Biochemist: The target is a molybdopterin oxidoreductase from Bacteroidota, possibly just one domain of it: MHIGHYIELVHKGHQDLAEALRKVALHHVVEPDIVANCTMLATWSDQLVLDLQPFVDYYGEEKDREPDRMKSILFVKPRTGGMGLLRDLHDLWLMSNEAELCCLVLKMAAMGLGDEALLSACNTMEKQTKRQTAWLLTRIKSAAPQTLIAAE

The starting minibinder is: MSILEEVVENLDNPEKAEELFEEYLKENGIDSSEEAIKKFRNFYRSLLFFFFDDDDDDELFDEEEKEEILEYLQKFFDLAVEVFKKLSKQ

This is the structural model for those sequences.
């Protein structure tokens, strides 16, 4: 079954998102709302990783499978200022959207398989990932005018 | 009742919440600034977004939800004090 590939993809996606959220918090310490919110969203991804681990163990095919296509060169070098924050929020939004789509694909597969435990985990993950994506978009909306027009 | 507990009891009143944030900064030796208020407003918008759903207009929270909101408020208020205390010294 190929479902194990998607479980591992979603699992890795939230591991990467949690790490990225924490890096952005560390890079923007003068933005207390960014620090507080990115830290909280990272803990949501951590919990989803823990929730998925039994399914990774049960359905996983290969432990050394290549990760998703998104390279881990993002967030290596700190970005600063308003423009740096906007770029970081943009990249976080892309990561969360990829995780959301992968979750949807996995949810549809869980329904077809009839695995009620996996489906329940997917429903929880879908709800939380949508909240992560929506907040990132909302914060981009508030940052964009200040950064692109009013910045000095 | 602490400033943060008063904010939780007045979540439907953004002007009151902002006044309470300014009071919290003042108690910590920090004069409020336009920058601090802007960061509070961004945070407050996020708080409403995370803890209110689309069909919840009454804003009634049980005690577990109030504790979660209180912890979230505490984190932001303490981070804001730390940030603006450093900026006032520079």
């Amino acid at each position: 079954m190929h479902i194990g590939h998607y479980i591992e993809l979603v699992h890795k996606g939230h591991q990467d998102l949690a790490e990225a959220l924490r890096k952005v918090a560390l890079h923007h310490v003068v933005e207390p709302d960014i620090v507080a919110n990115c830290t909280m969203l990272a803990t949501w991804s951590d919990q989803l990783v823990l929730d998925l681990q039994p399914f990774v163990d049960y359905y996983g095919e290969e432990k050394d499978r290549e990760p998703d296509r998104m390279k881990s060169i993002l967030f290596v070098k700190p970005r600063t200022g308003g423009m740096g924050l906007l770029r970081d929020l943009h990249d976080l939004w892309l990561m969360s959207n990829e995780a959301e789509l992968c979750c949807l694909v996995l949810k549809m597969a869980a329904m077809g398989l009839g695995d009620e435990a996996l489906l329940s985990a997917c429903n929880t993950m879908e709800k939380q990932t949508k909240r992560q994506t929506a907040w990132l978009l909302t914060r981009i909306k508030s940052a964009a005018p200040q950064t692109l027009i009013a910045a000095e | 009742m602490s400033i943060l507990e008063e904010v939780v009891e007045n979540l439907d009143n953004p002007e009151k919440a902002e006044e309470l944030f300014e009071e919290y900064l003042k108690e910590n030796g920090i004069d409020s600034s336009e920058e601090a208020i802007k960061k509070f407003r961004n945070f407050y918008r996020s708080l409403l977004f995370f803890f209110f759903d689309d069909d919840d207009d009454d804003e009634l929270f049980d005690e577990e939800e109030k504790e979660e909101i209180l912890e979230y408020l505490q984190k932001f208020f303490d981070l804001a004090v730390e940030v603006f205390k450093k900026l006032s010294k520079q």

Structural biologist: All the structures here are computed, and each change in binding reflects how a prediction rates that variant's interface, with nothing measured.

Biochemist: What happens with F43P and L79F in the binder?

Structural biologist: Together they are predicted to destabilize the complex severely. In the parent, F43 in helix 3 only grazes the target's D33 and N37, while L79 in helix 4 rests on the target's P32, V35 and A36. The mutant has no reliable pose, so I can't describe new contacts. Proline could disrupt the helix, or phenylalanine could be too bulky at 79. We keep the starting design.

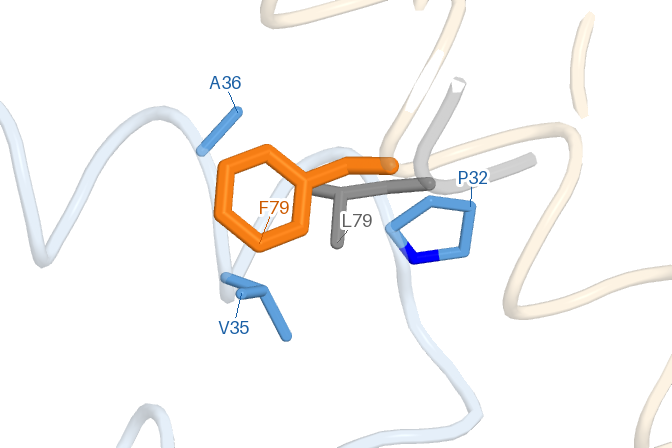
L79F laid onto the parent's pose near P32, V35 and A36, with the old side chain gray, the new one orange and target residues blue. Each close-up shows one of several predicted models, with close polar atoms joined by dashes; the discussion ignores those that don't recur across predictions.

Biochemist: And F49Y, in helix 3?

Structural biologist: It is predicted to be harmless, with no real gain. F49 lies against the target's A134 and W135. Tyrosine keeps A134 but trades W135 for packing and a hydrogen bond with T138, and the binder's F51 picks up the target's M40. The gains and the loss may simply cancel, and the parent stays.

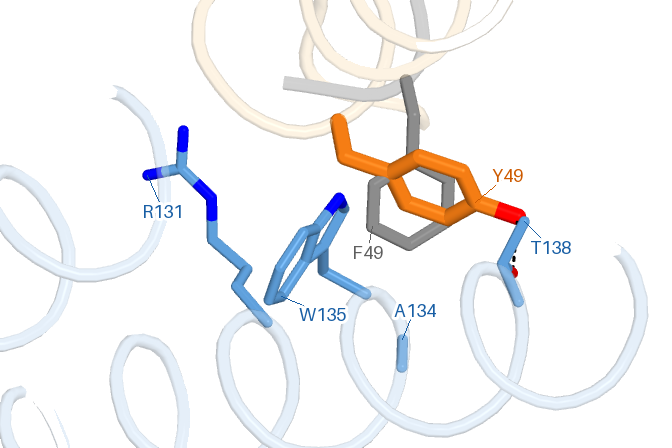
F49Y with the target's R131, A134, W135 and T138.

Biochemist: What about K39S with F52L?

Structural biologist: Computed binding goes up sharply. K39, in helix 3, packs against the target's E31 and P32 and forms a salt bridge with E31. Serine instead hydrogen bonds to the target's D33, including its backbone. The binder's N42 and F43 also settle against D33, and F84 against P32, though K75 loses A36. Loop position 52 has no steady target contact with either side chain. A short residue at 39 may let the helix sit closer, but I can't separate the two substitutions. This mutant becomes the parent.

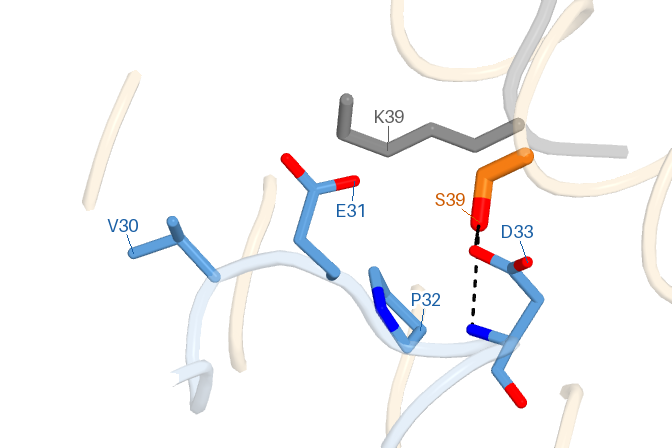
K39S with the target's V30, E31, P32 and D33.

Biochemist: How does F50N with Y72Q fare?

Structural biologist: The pair is expected to hurt badly. F50, in helix 3, fills a largely hydrophobic patch formed by the target's N37, M40, L41, W44 and W135. Asparagine keeps only W44 and the backbone hydrogen bond to R131. In helix 4, Y72 packs on the target's A36 and M40 and hydrogen bonds to N37, whereas glutamine retains just M40. Both sites lose contacts, so either could be responsible. Neither substitution is kept.

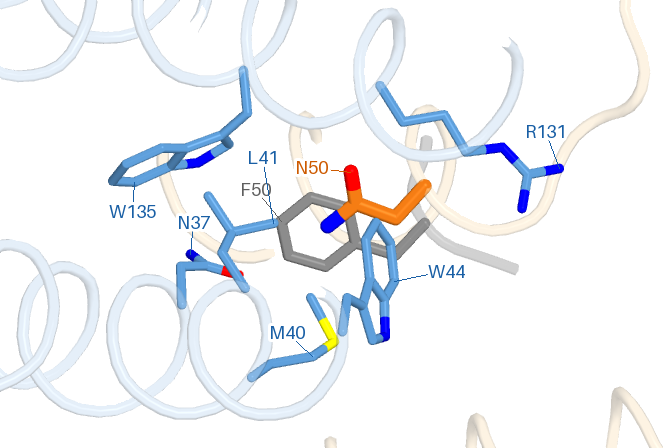
F50N with the target's N37, M40, L41, W44, R131 and W135.

Biochemist: What does Y72M do by itself?

Structural biologist: It is predicted to diminish binding. Methionine still touches the target's M40, but it loses A36 and cannot replace tyrosine's hydrogen bond to N37. That suggests position 72 needs more than a greasy side chain, and the parent keeps Y72.

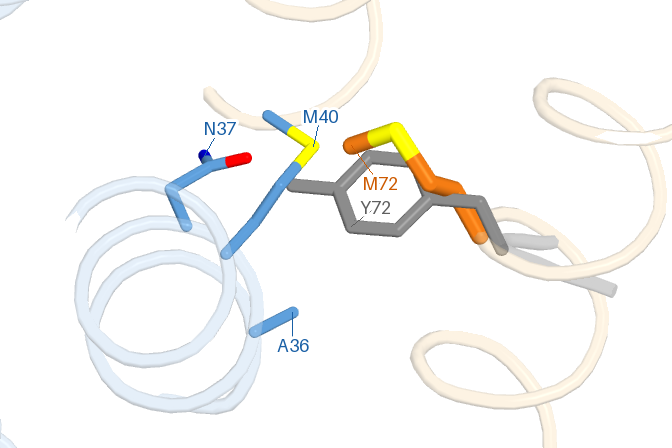
Y72M with the target's A36, N37 and M40.

Biochemist: Suppose we combine F43R and A80S.

Structural biologist: Computed binding drops steeply. F43 lies against the target's D33 and A36. Arginine forms salt bridges with E31 and D33, but also comes near the target's positively charged R139. Position 80, in helix 4, touches P32 as either alanine or serine. The whole pose shifts: the binder's S39 and N42 let go of D33, while its F61 and E65 meet R131 and its E68 meets W44. The new salt bridges apparently don't make up for charge repulsion or the altered fit, though serine may share the blame. We stay with the parent.

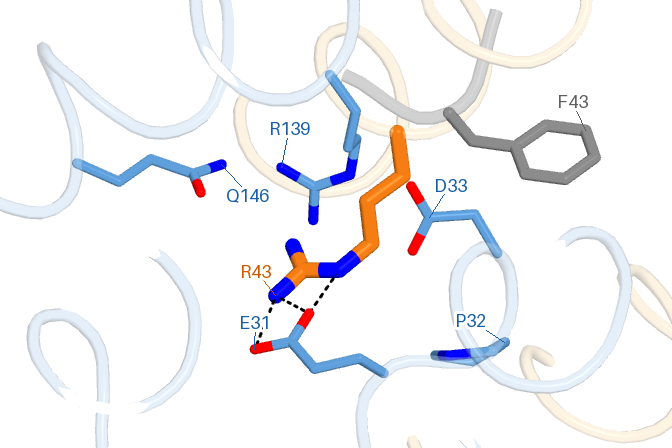
F43R with the target's E31, P32, D33, R139 and Q146, the old binder laid onto the new pose.

Biochemist: What is the effect of F51L?

Structural biologist: It is predicted to be harmful. F51, at the end of helix 3, leans on the target's M40, and leucine makes no steady target contact. The neighboring F50 also loses the target's N37 and W135, so the ring at 51 may help hold that neighbor in place. F51 stays.

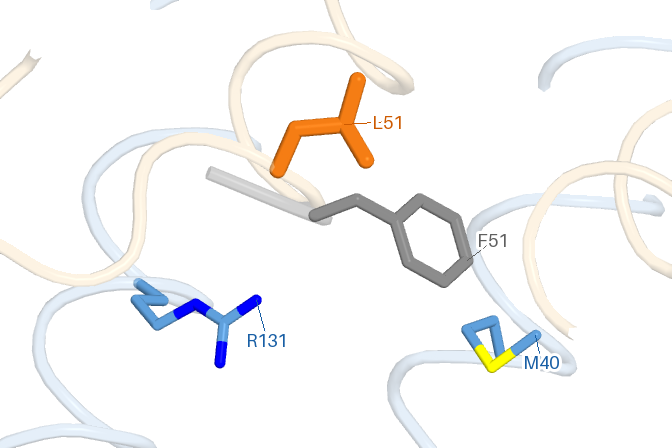
F51L with the target's M40 and R131.

Biochemist: And F84N, in helix 4?

Structural biologist: That one is expected to hurt. F84 packs against the target's P32, and asparagine has no lasting contact there. Aromatic rings pair well with proline rings, and a small polar amide is probably a poor substitute. The parent is unchanged.

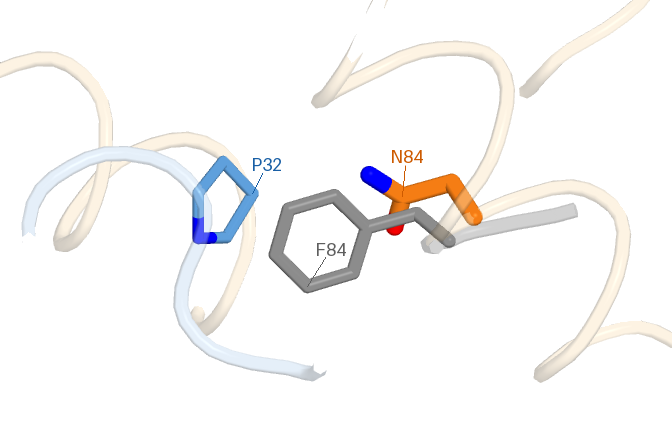
F84N with the target's P32.

Biochemist: What comes of Y72H?

Structural biologist: It is predicted to boost binding greatly. Histidine keeps tyrosine's packing on the target's A36 and M40 and the hydrogen bond to N37, and it now packs against N37 too. The binder's L79 gains contact with P32, while S39 loses its hydrogen bonds to D33. The smaller polar ring may fit more snugly, although these modest changes don't fully explain so large an effect. This is our new parent.

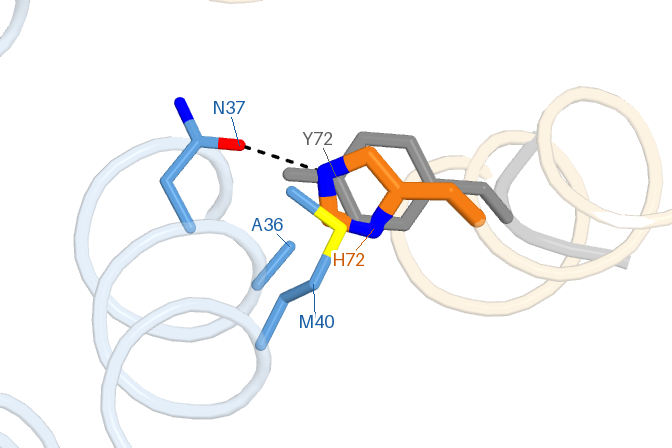
Y72H with the target's A36, N37 and M40.

Biochemist: From there, what about H72M with K75T?

Structural biologist: They are predicted to destabilize the complex markedly. Methionine keeps only the target's M40, giving up A36 and N37, hydrogen bond included. Position 75, also in helix 4, touches A36 as either lysine or threonine. The binder's S46 gains a hydrogen bond to W135, but F50 loses N37 and its backbone bond to R131. Methionine at 72 was already unfavorable alone, so I suspect it here, without clearing threonine. We keep the parent.

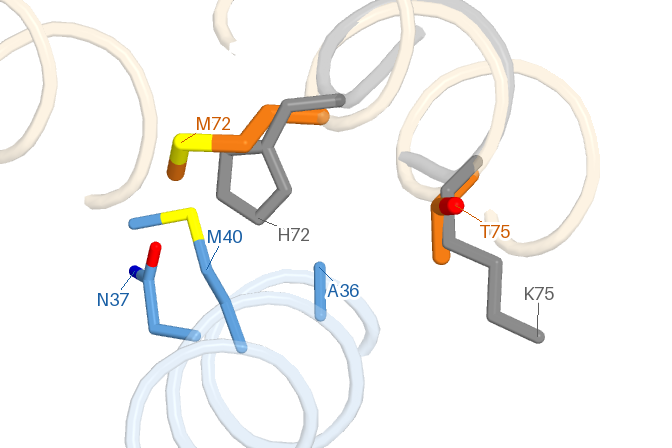
H72M and K75T with the target's A36, N37 and M40.

Biochemist: How about F49L and F50Y?

Structural biologist: Computed binding goes down a long way. Leucine at 49 covers the target's A134 and W135 just as phenylalanine does. Tyrosine at 50, however, holds only W44, losing the rest of the patch and the backbone bond to R131. Its hydroxyl may be hard to accommodate among those nonpolar residues, though the pairing leaves that unproven. Both are dropped.

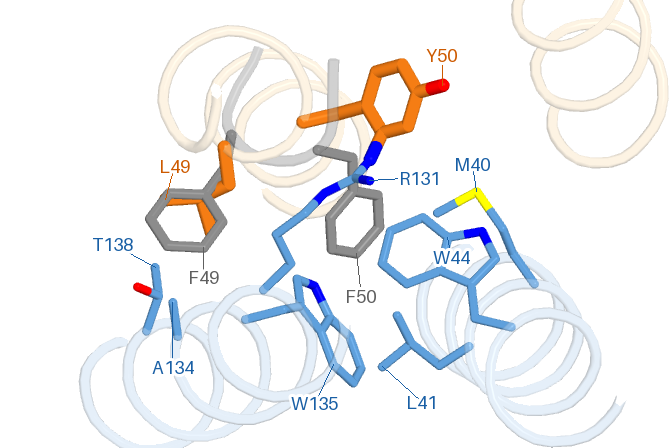
F50Y and F49L with the target's M40, L41, W44, R131, A134, W135 and T138.

Biochemist: And S39A with F50M?

Structural biologist: This mutant is predicted to diminish binding. In this parent S39 only brushes the target's P32 and D33, and alanine packs on P32. Methionine at 50 reaches the same patch as phenylalanine but lacks the backbone bond to R131. The binder's F49 loses A134, while S46 gains a hydrogen bond to W135. The lost contacts or methionine's flexibility might matter, but I can't assign the cost to one substitution. The parent stands.

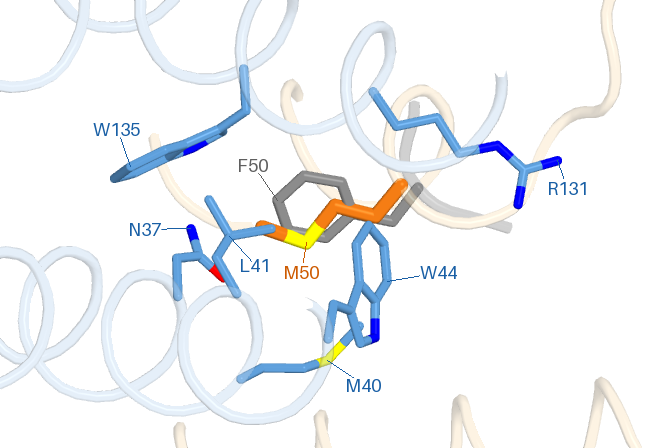
F50M with the target's N37, M40, L41, W44, R131 and W135.

Biochemist: What does H72L give?

Structural biologist: It is predicted to be very harmful. Leucine still packs on the target's A36 and M40, but both the packing and the hydrogen bond with N37 disappear, as does the binder's backbone bond from F50 to R131. Every side chain at 72 that misses N37 appears in a poorer mutant, which suggests that this polar contact matters. H72 stays.

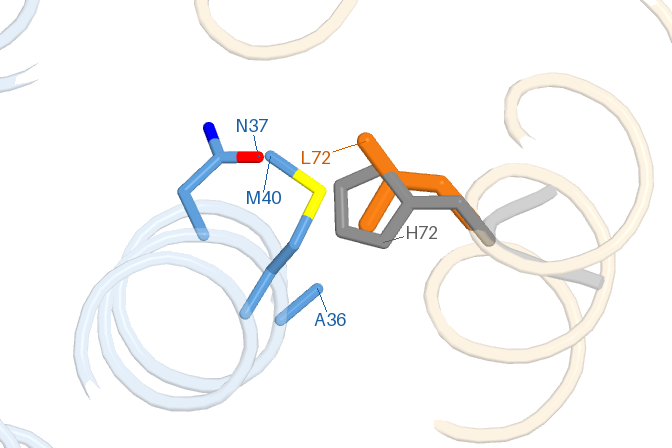
H72L with the target's A36, N37 and M40.

Biochemist: What happens with S39Y and S46L?

Structural biologist: They are expected to hurt a great deal. Tyrosine at 39 spreads over the target's V30, E31 and P32. S46, in helix 3, hydrogen bonds to the target's N37 and touches W135; leucine packs on D33, N37 and W135 without that bond. The pose shifts, bringing the binder's F43 to P32, L60 to R131 and F61 to W44, while N42 loses R139 and S142, and F50 loses L41. Extra bulk at either site may push the helix out of position. Neither is carried forward.

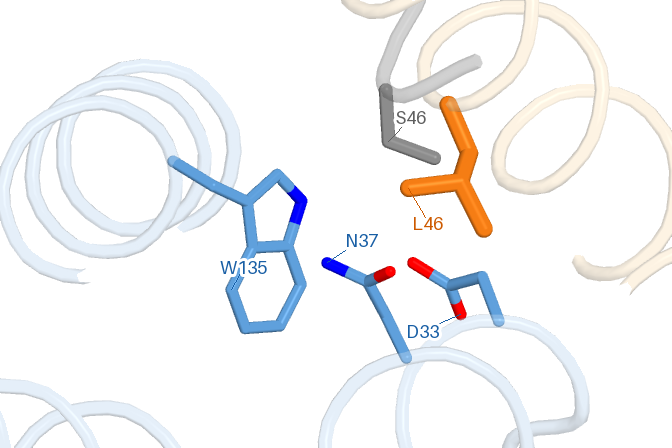
S46L with the target's D33, N37 and W135.

Biochemist: And F49I with F50L?

Structural biologist: This pair is predicted to stabilize the complex. Isoleucine at 49 keeps the target's A134 and W135 and adds T138. Leucine at 50 gives up N37 but holds M40, L41, W44 and W135, and it packs on R131 while preserving the backbone bond. Compact, branched side chains may suit this surface, though neither substitution appears alone. Both are kept.

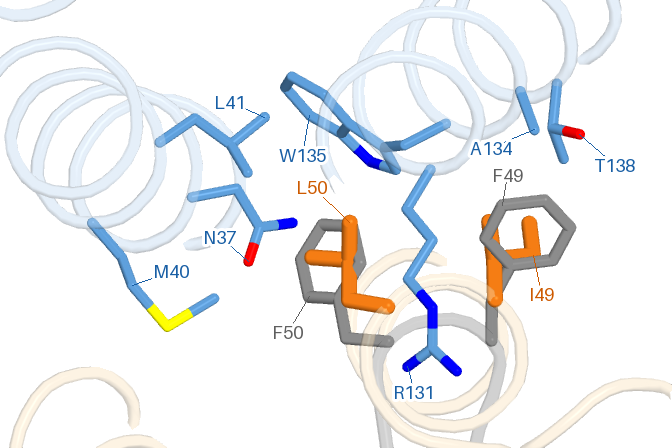
F50L and F49I with the target's N37, M40, L41, R131, A134, W135 and T138.

Biochemist: Which design comes out best overall?

Structural biologist: That last mutant, carrying K39S, F49I, F50L, F52L and Y72H. Its interface is confidently modelled, and its predicted binding is far better than the starting design's. Its sequence is: MSILEEVVENLDNPEKAEELFEEYLKENGIDSSEEAIKSFRNFYRSLLILFLDDDDDDELFDEEEKEEILEHLQKFFDLAVEVFKKLSKQ

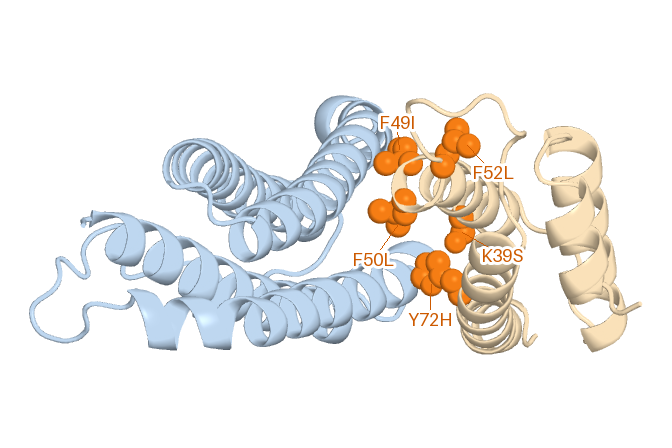
The final complex, with the target pale blue, the binder pale orange and side chains that differ from the start as orange spheres.

Biochemist: So what does this target want from a binder?

Structural biologist: The predictions favor hydrophobic packing from helices 3 and 4, with hydrogen bonds to the target's N37 from the binder's S46 and H72. Histidine is the best residue tried at 72. On helix 3, they favor the pairing of I49 against the target's A134, W135 and T138 with L50 against M40, L41, W44 and W135, supported by an aromatic F51 on M40. The binder's backbone at 50 to 52 hydrogen bonds to the target's R131, and its acidic D53 pairs with K127 and R131. On helix 4, nonpolar F76, L79, A80, V83 and F84 surround the target's P32.

They disfavor methionine or leucine at 72, leucine at 51 and asparagine at 84. With less certainty, because these substitutions come in pairs, they favor a small residue at 39 and argue against asparagine, tyrosine or methionine at 50, proline or arginine at 43, and added bulk at 46 or 79.